The target was the transcription antitermination protein NusB from Bacillota.

Target sequence: MSRRIARDSAYKLIFEYLFRKERDGFTLDIVCADSNITQADKNYIQTVYDGVIDHFDELVELISSCTTGFNPERIFRPDLAALLLAAYEMKYMDDIPMPVSVSEVLELVKSYSTEKSAAFVNGVLAGVYKKLEA

Starting nanobody, numbered sequentially along the chain: EVQLVESGGGLVQPGGSLRLSCAASGRTSSIFLMGWFRQAPGQEREFVALIFWRTGISDYSDSAKGRFTISRDNAKNTVYLQMNSLKPEDTGVYFCAATGLSLYGYKYWGQGTQVTVSS

Predicted structure:
């Protein structure tokens, strides 16, 4: 399994979390039991999933600070999941270049959401990048 | 491998209803998420609705909310889209799509079913 697929797995877990609002160990256990996933990719999925949940309010605040009129209850959840994943990587995962986090997440948005969503997500993440680059 | 076959499209007058079906076959135990998309001629494919296979949690585009309902029958490996209060702008080819948790993007797509809303 490539890092791109592992990122997609983490994205889908975060996406489901936005509805459940509870940590789901069963779904993560299924991914981690998959023999076609390397240990490094399993560690990535677990780190990002747990990290987004553990830092949820902080990440939402960071995202909010990079938009005007941001309302987390009104934002399309596939887009919010993408923003959370990218923001977590950019802030907490020094081994991932921030432009890589942005570009990979935009591909996820194009797969799961819309072209308008991709433009929105890109604009927000440009703001996040500027705040974190300092 | 997963194969998806849509059915239930047709010609309907404004205000009418249609129920689309998407039958899944093959390795259906790997399905995590399914969705409906639509495409009008000369336009990009757009999201309509999604459902998480195990939990039944669903979500909708703004244009579908309040008019469309996505549902599933796991015993039949089938997802439905009940479309009510149809409008001419709902016209297009409707595609069912599916993915697994360890796959990238929507991996599996049906061939589509035509929905035409006109008087």
């Amino acid at each position: 399994m490539s890092r791109r697929i592992a990122r997609d797995s983490a994205y889908k877990l975060i996406f489901e979390y936005l509805f459940r609002k509870e940590r789901d160990g069963f779904t993560l256990d299924i991914v981690c039991a998959d023999s076609n996933i390397t240990q490094a990719d399993k560690n990535y999925i677990q780190t990002v999933y747990d990290g987004v949940i553990d830092h949820f309010d902080e990440l939402v605040e960071l995202i909010s600070s990079c938009t005007t009129g941001f309302n987390p209850e009104r934002i399309f959840r596939p887009d919010l999941a993408a923003l959370l994943l990218a923001a977590y990587e950019m802030k907490y995962m020094d081994d991932i270049p921030m432009p890589v986090s942005v570009s990979e997440v935009l591909e996820l948005v194009k797969s799961y959401s819309t072209e308008k969503s991709a433009a929105f997500v890109n604009g927000v993440l440009a703001g996040v990048y500027k705040k974190l680059e300092a | 491998e997963v194969q998806l076959v849509e059915s239930g499209g047709g010609l309907v007058q404004p205000g009418g209803s249609l129920r689309l079906s998407c039958a899944a076959s093959g390795r259906t135990s790997s399905i995590f998420l399914m969705g409906w998309f639509r495409q009008a001629p000369g336009q990009e494919r757009e999201f309509v609705a999604l459902i998480f296979w195990r939990t039944g949690i669903s979500d909708y585009s703004d244009s579908a909310k309040g008019r469309f309902t996505i549902s599933r029958d796991n015993a039949k490996n089938t997802v439905y889209l009940q479309m009510n209060s149809l409008k001419p702008e709902d016209t297009g080819v409707y595609f069912c799509a599916a993915t697994g948790l360890s796959l990238y993007g929507y991996k599996y797509w049906g061939q589509g079913t035509q929905v035409t809303v006109s008087s």

All structures and binding outcomes described here were computed, and none was measured.

According to the prediction, the first step, glutamate in place of the binder's Thr99 in CDR3, made the binder worse at holding the target. Glutamate packed against target Lys12 and Tyr112, which threonine had only grazed. However, binder Phe47 left target Phe76, and CDR3 lost hydrogen bonds to target Asp34 and Lys12, suggesting that the longer side chain disturbed the surrounding fit.

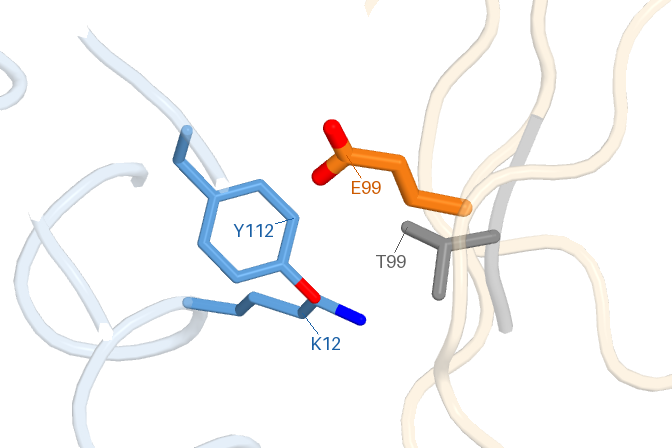
Glutamate (orange) in place of Thr99 (gray), with target Lys12 and Tyr112 (blue). Each close-up shows one of several predicted models, with close polar atoms joined by dashes; the discussion ignores those that don't recur across predictions.

With threonine in place of Leu101, proline in place of Leu103 and threonine in place of Tyr104, predicted binding went down sharply. No reliable pose emerged. The backbone at both leucines had hydrogen-bonded to target Lys12, and the tyrosine had covered target Arg4, Ile5, Asp8 and Leu108. A reshaped CDR3 or reduced packing may have been responsible.

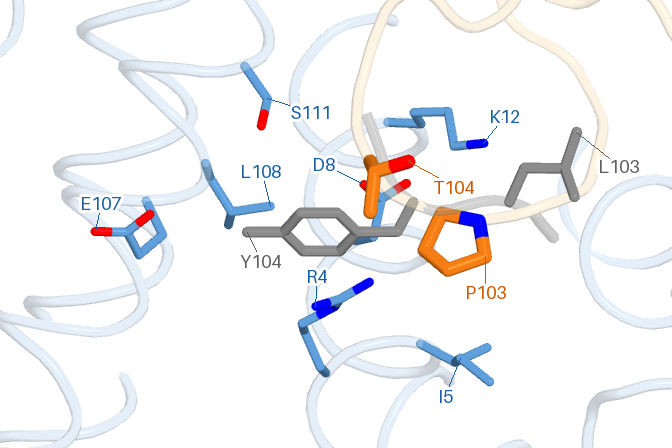
Threonine in place of Tyr104 and proline in place of Leu103, with target Arg4, Asp8 and Lys12.

The binder was next given tryptophan in place of both Arg54 and Ile57, and leucine in place of Ser58, and its predicted affinity fell steeply. Its placement became uncertain. These CDR2 changes removed the arginine that paired with target Asp24 and may have crowded target Phe19 and Arg20, where isoleucine had rested.

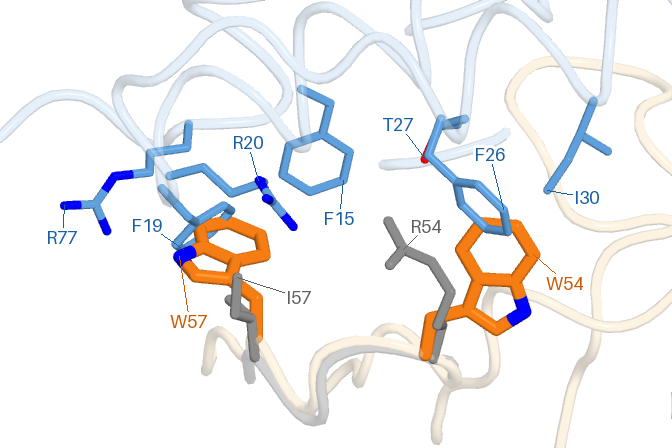
Tryptophan in place of Arg54 and Ile57, with target Phe19, Arg20 and Phe26.

Lysine in place of Phe52 was predicted to make the binder far worse at holding the target. The CDR2 ring had lain against target Phe15, Glu16 and Phe19, whereas the variant had no dependable pose. A charge was probably unwelcome on this largely aromatic patch, despite the nearby glutamate.

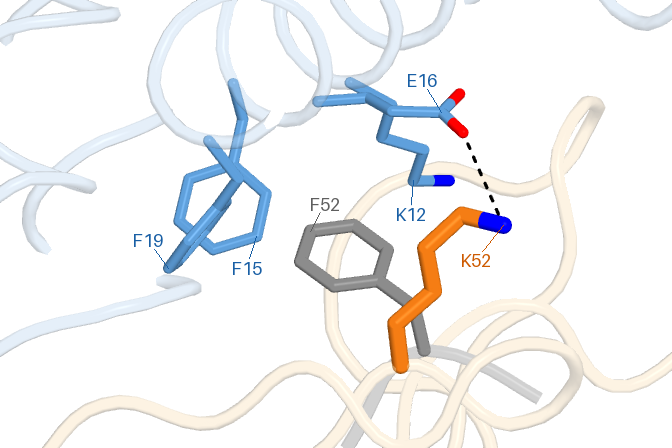
Lysine in place of Phe52, with target Phe15, Glu16 and Phe19.

With glycine in place of Leu101, glutamine in place of Ser102 and isoleucine in place of Tyr104, computed binding dropped greatly. The complex could not be modelled with confidence. Losing leucine's packing on target Leu13 and Val31, or serine's hydrogen bond to target Asp34, could have contributed.

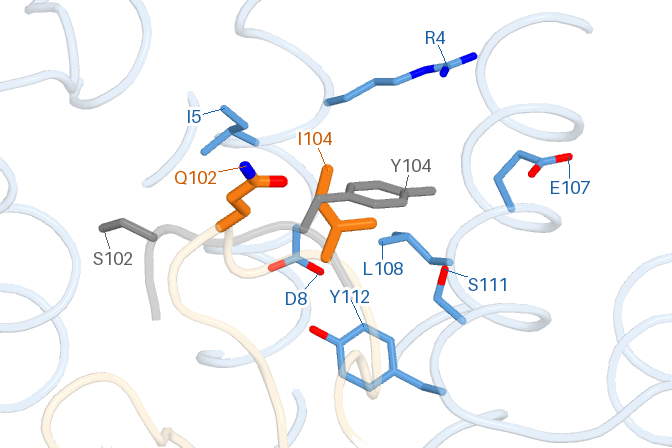
Isoleucine in place of Tyr104 and glutamine in place of Ser102, with target Arg4, Ile5 and Asp8.

The next step put valine in place of Gly105, and expected affinity fell sharply. The glycine backbone had hydrogen-bonded to target Asp8 and Tyr112. A branched side chain plausibly blocked this close approach by CDR3, although no trustworthy pose was available to confirm it.

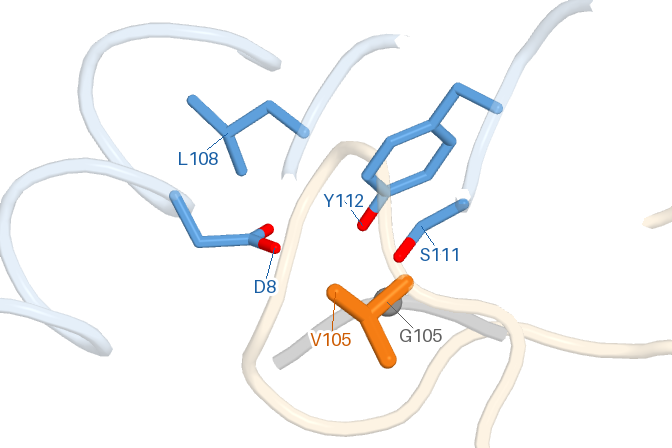
Valine in place of Gly105, with target Asp8 and Tyr112.

According to the prediction, glycine in place of Ile57 made the binder far better at holding the target. Isoleucine had packed against target Phe19 and Arg20, while glycine merely brushed Phe19. Nearby, binder Asp59 gained packing and a salt bridge with target Arg77, so removing bulk may have let CDR2 settle more favorably. This design became the running best.

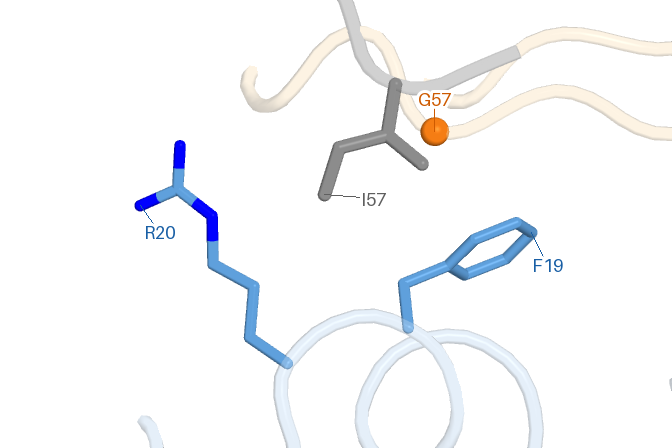
Glycine in place of Ile57, with target Phe19 and Arg20.

With leucine in place of Arg54, serine in place of Gly57 and glutamate in place of Ser102, predicted binding went far down. The binder adopted a different pose. Arginine's contacts with target Asp24, Phe26 and Thr27 gave way to leucine packing on target Lys12, Leu13 and Val31, and the new serine hydrogen-bonded to Asp24. Arginine's salt bridge there may have helped orient the binder.

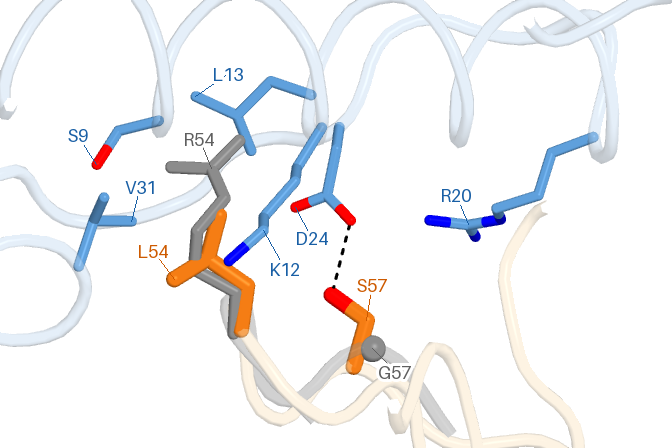
Leucine in place of Arg54 and serine in place of Gly57, with target Lys12, Leu13, Asp24 and Val31.

The running best received methionine in place of Leu33, glycine in place of Leu103 and isoleucine in place of Tyr104, and its computed affinity fell. Methionine in CDR1 reached target Phe15 as well as Tyr112. Position 103 lost its backbone hydrogen bond to target Lys12, and position 104 its packing on target Asp8 and Leu108, possibly outweighing that gain in this setting.

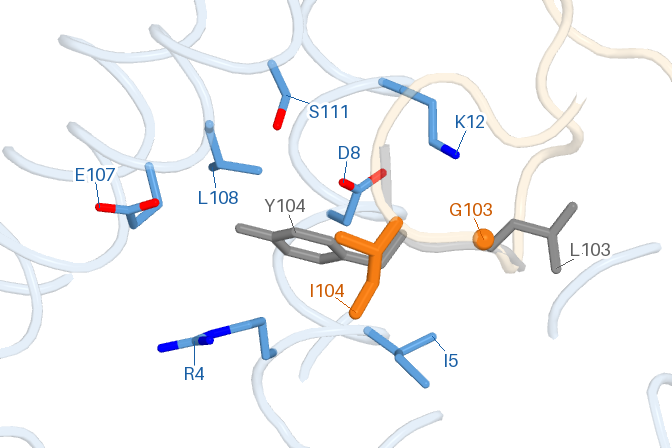
Isoleucine in place of Tyr104 and glycine in place of Leu103, with target Asp8, Lys12 and Leu108.

Phenylalanine in place of Tyr104 was predicted to weaken the binder's hold. The ring still met target Arg4 and Asp8 but no longer packed on Ile5 or Leu108, suggesting that the hydroxyl had helped seat it.

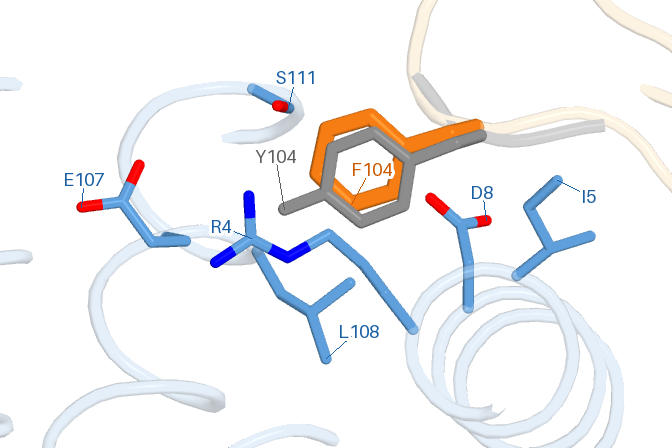
Phenylalanine in place of Tyr104, with target Arg4, Ile5, Asp8 and Leu108.

With tyrosine in place of both Phe32 and Ser58, and arginine in place of Thr99, modelled binding declined steeply. No convincing arrangement was found. Phe32 in CDR1 had rested on target Lys12, Glu16 and Thr27, where a hydroxyl might not fit, and arginine may have been repelled by that same lysine.

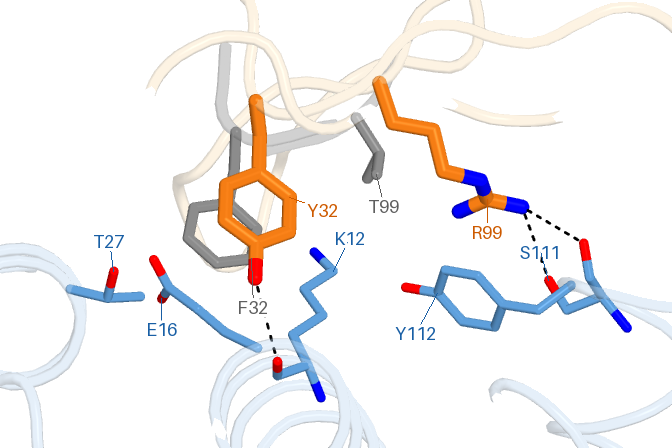
Tyrosine in place of Phe32 and arginine in place of Thr99, with target Lys12, Glu16 and Tyr112.

CDR3 was then modified with isoleucine in place of Ser102, alanine in place of Gly105 and valine in place of Tyr106, and predicted affinity fell greatly. The new contacts were uncertain. Both the glycine and the tyrosine had engaged target Tyr112, so disruption there was a plausible cause.

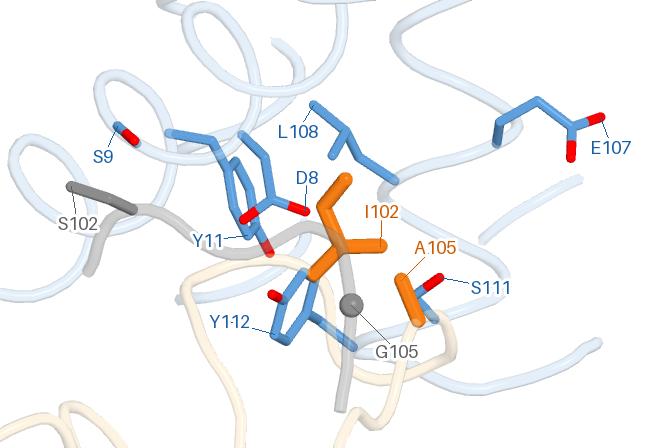
Isoleucine in place of Ser102 and alanine in place of Gly105, with target Asp8, Ser9 and Tyr112.

According to the prediction, asparagine in place of Asp59, serine in place of Gly105 and phenylalanine in place of Tyr106 made the binder much worse at holding the target. It could not be placed reliably. The changes removed the charge that paired with target Arg77 and again added a side chain beside target Asp8 and Tyr112, but their effects could not be separated.

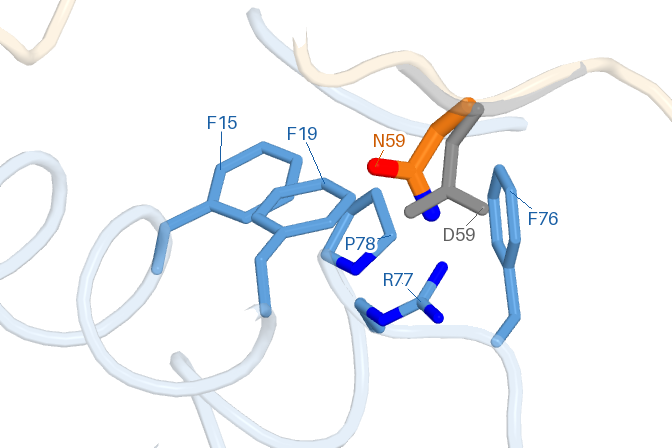
Asparagine in place of Asp59, with target Phe19 and Arg77.

With leucine in place of Phe52, glutamate in place of Gly100 and proline in place of Leu101, predicted binding went up. Leucine preserved the packing on target Phe15, Glu16 and Phe19, and positions 100 and 101 kept their backbone hydrogen bonds. Proline lay against target Thr27 and Ile30 instead of Leu13 and Val31, perhaps also stiffening CDR3, while binder Arg54 gained a salt bridge to target Glu16. All three changes were carried forward.

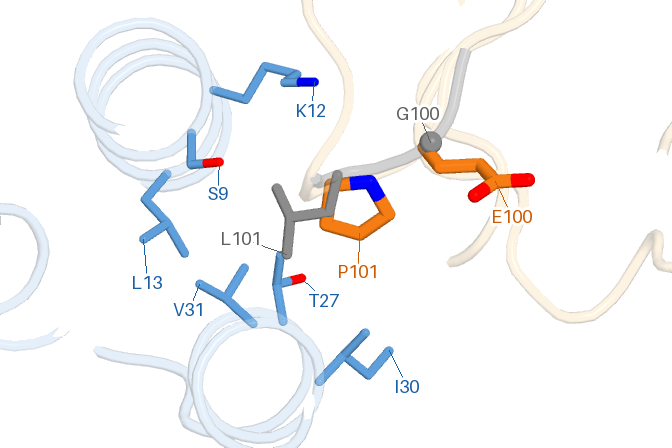
Proline in place of Leu101 and glutamate in place of Gly100, with target Lys12, Thr27 and Ile30.

The next step put tyrosine in place of Thr55, methionine in place of Ser58 and leucine in place of Ser102, and expected affinity held about steady. Tyrosine packed on target Arg20, and leucine traded serine's hydrogen bond for packing on target Val31, Asp34 and Ile37. Binder Arg54 lost its salt bridges, possibly cancelling these gains. The running best was unchanged.

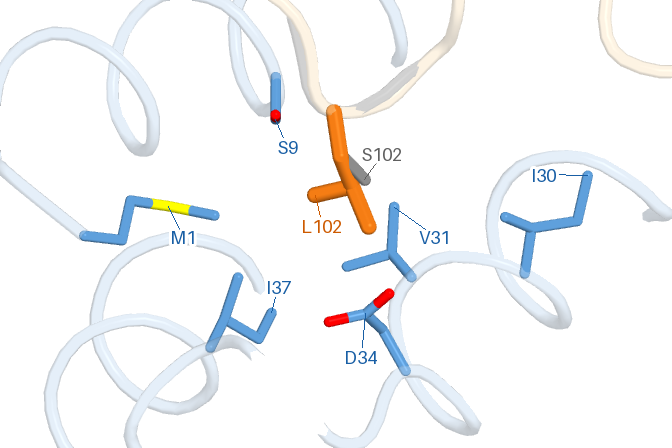
Leucine in place of Ser102, with target Val31, Asp34 and Ile37.

Valine in place of Leu50, glycine in place of Leu103 and isoleucine in place of Tyr104 were predicted to strengthen the binder's hold. Each reduced its own contacts, with valine only skimming target Phe15, glycine losing the hydrogen bond to target Lys12 and isoleucine retaining just target Arg4 and Ile5. Elsewhere, binder Leu33, Asp59 and Ser102 gained packing on target Lys12, Pro78 and Val31, respectively, while other contacts were lost. The contacts did not clearly explain the result, and the same CDR3 pair had accompanied a decline in a different background. This design became the running best.

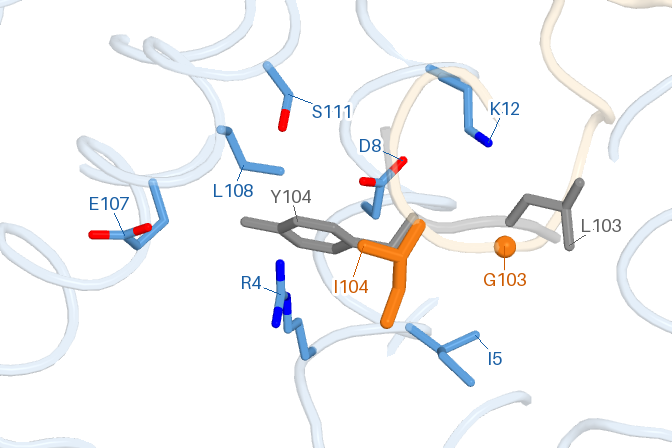
Isoleucine in place of Tyr104 and glycine in place of Leu103, with target Arg4, Ile5 and Lys12.

With isoleucine in place of Leu33, phenylalanine in place of Arg54 and aspartate in place of Glu100, computed binding went down sharply. Aspartate kept the backbone hydrogen bond to target Lys12, but isoleucine lost target Tyr112. Phenylalanine packed on target Phe26 and Ile30 and could not replace the salt bridges to target Glu16 and Asp24, a likely contributor to the decline.

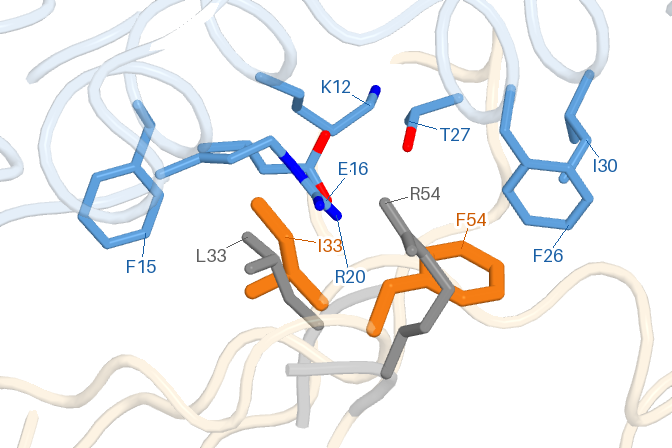
Phenylalanine in place of Arg54 and isoleucine in place of Leu33, with target Phe15, Glu16, Phe26 and Ile30.

The overall best design carried Val50, Leu52, Gly57, Glu100, Pro101, Gly103 and Ile104. It had a confidently modelled interface and was predicted to bind far better than the starting nanobody.

Final sequence: EVQLVESGGGLVQPGGSLRLSCAASGRTSSIFLMGWFRQAPGQEREFVAVILWRTGGSDYSDSAKGRFTISRDNAKNTVYLQMNSLKPEDTGVYFCAATEPSGIGYKYWGQGTQVTVSS

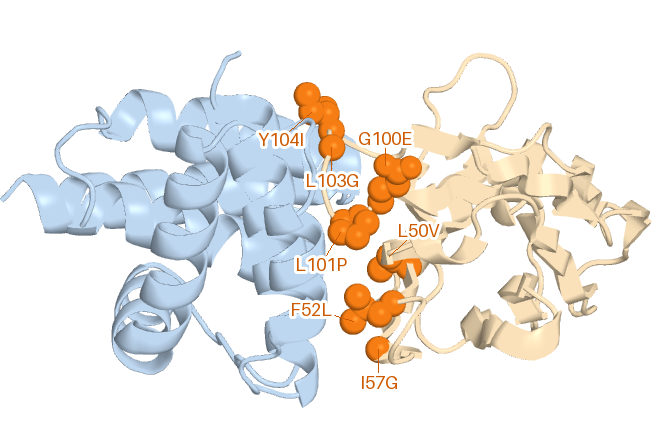
The final complex, with the target pale blue, the binder pale orange and side chains that differ from the start as orange spheres.

On this mostly helical site, the predictions favored hydrophobic side chains at binder positions 32, 33 and 52, covering target Lys12, Phe15, Glu16, Phe19 and Tyr112, with framework Phe47 against target Phe76. Around these they favored complementary charges, namely binder Arg54 for target Glu16 and Asp24, and binder Asp59 for target Arg77. Glycine at position 57 was the only improvement isolated by a single change.

In CDR3, the favored design offered backbone hydrogen bonds from positions 100 and 101 to target Lys12 and from Gly105 to target Asp8 and Tyr112, with binder Tyr106 packed alongside. Position 104 did better with tyrosine than phenylalanine, while results with isoleucine depended on the accompanying changes. The predictions argued against lysine at 52, glutamate at 99 and valine at 105. On the weaker evidence of combined changes, they also argued against even small side chains at 105 and against giving up the charge at 54 or 59.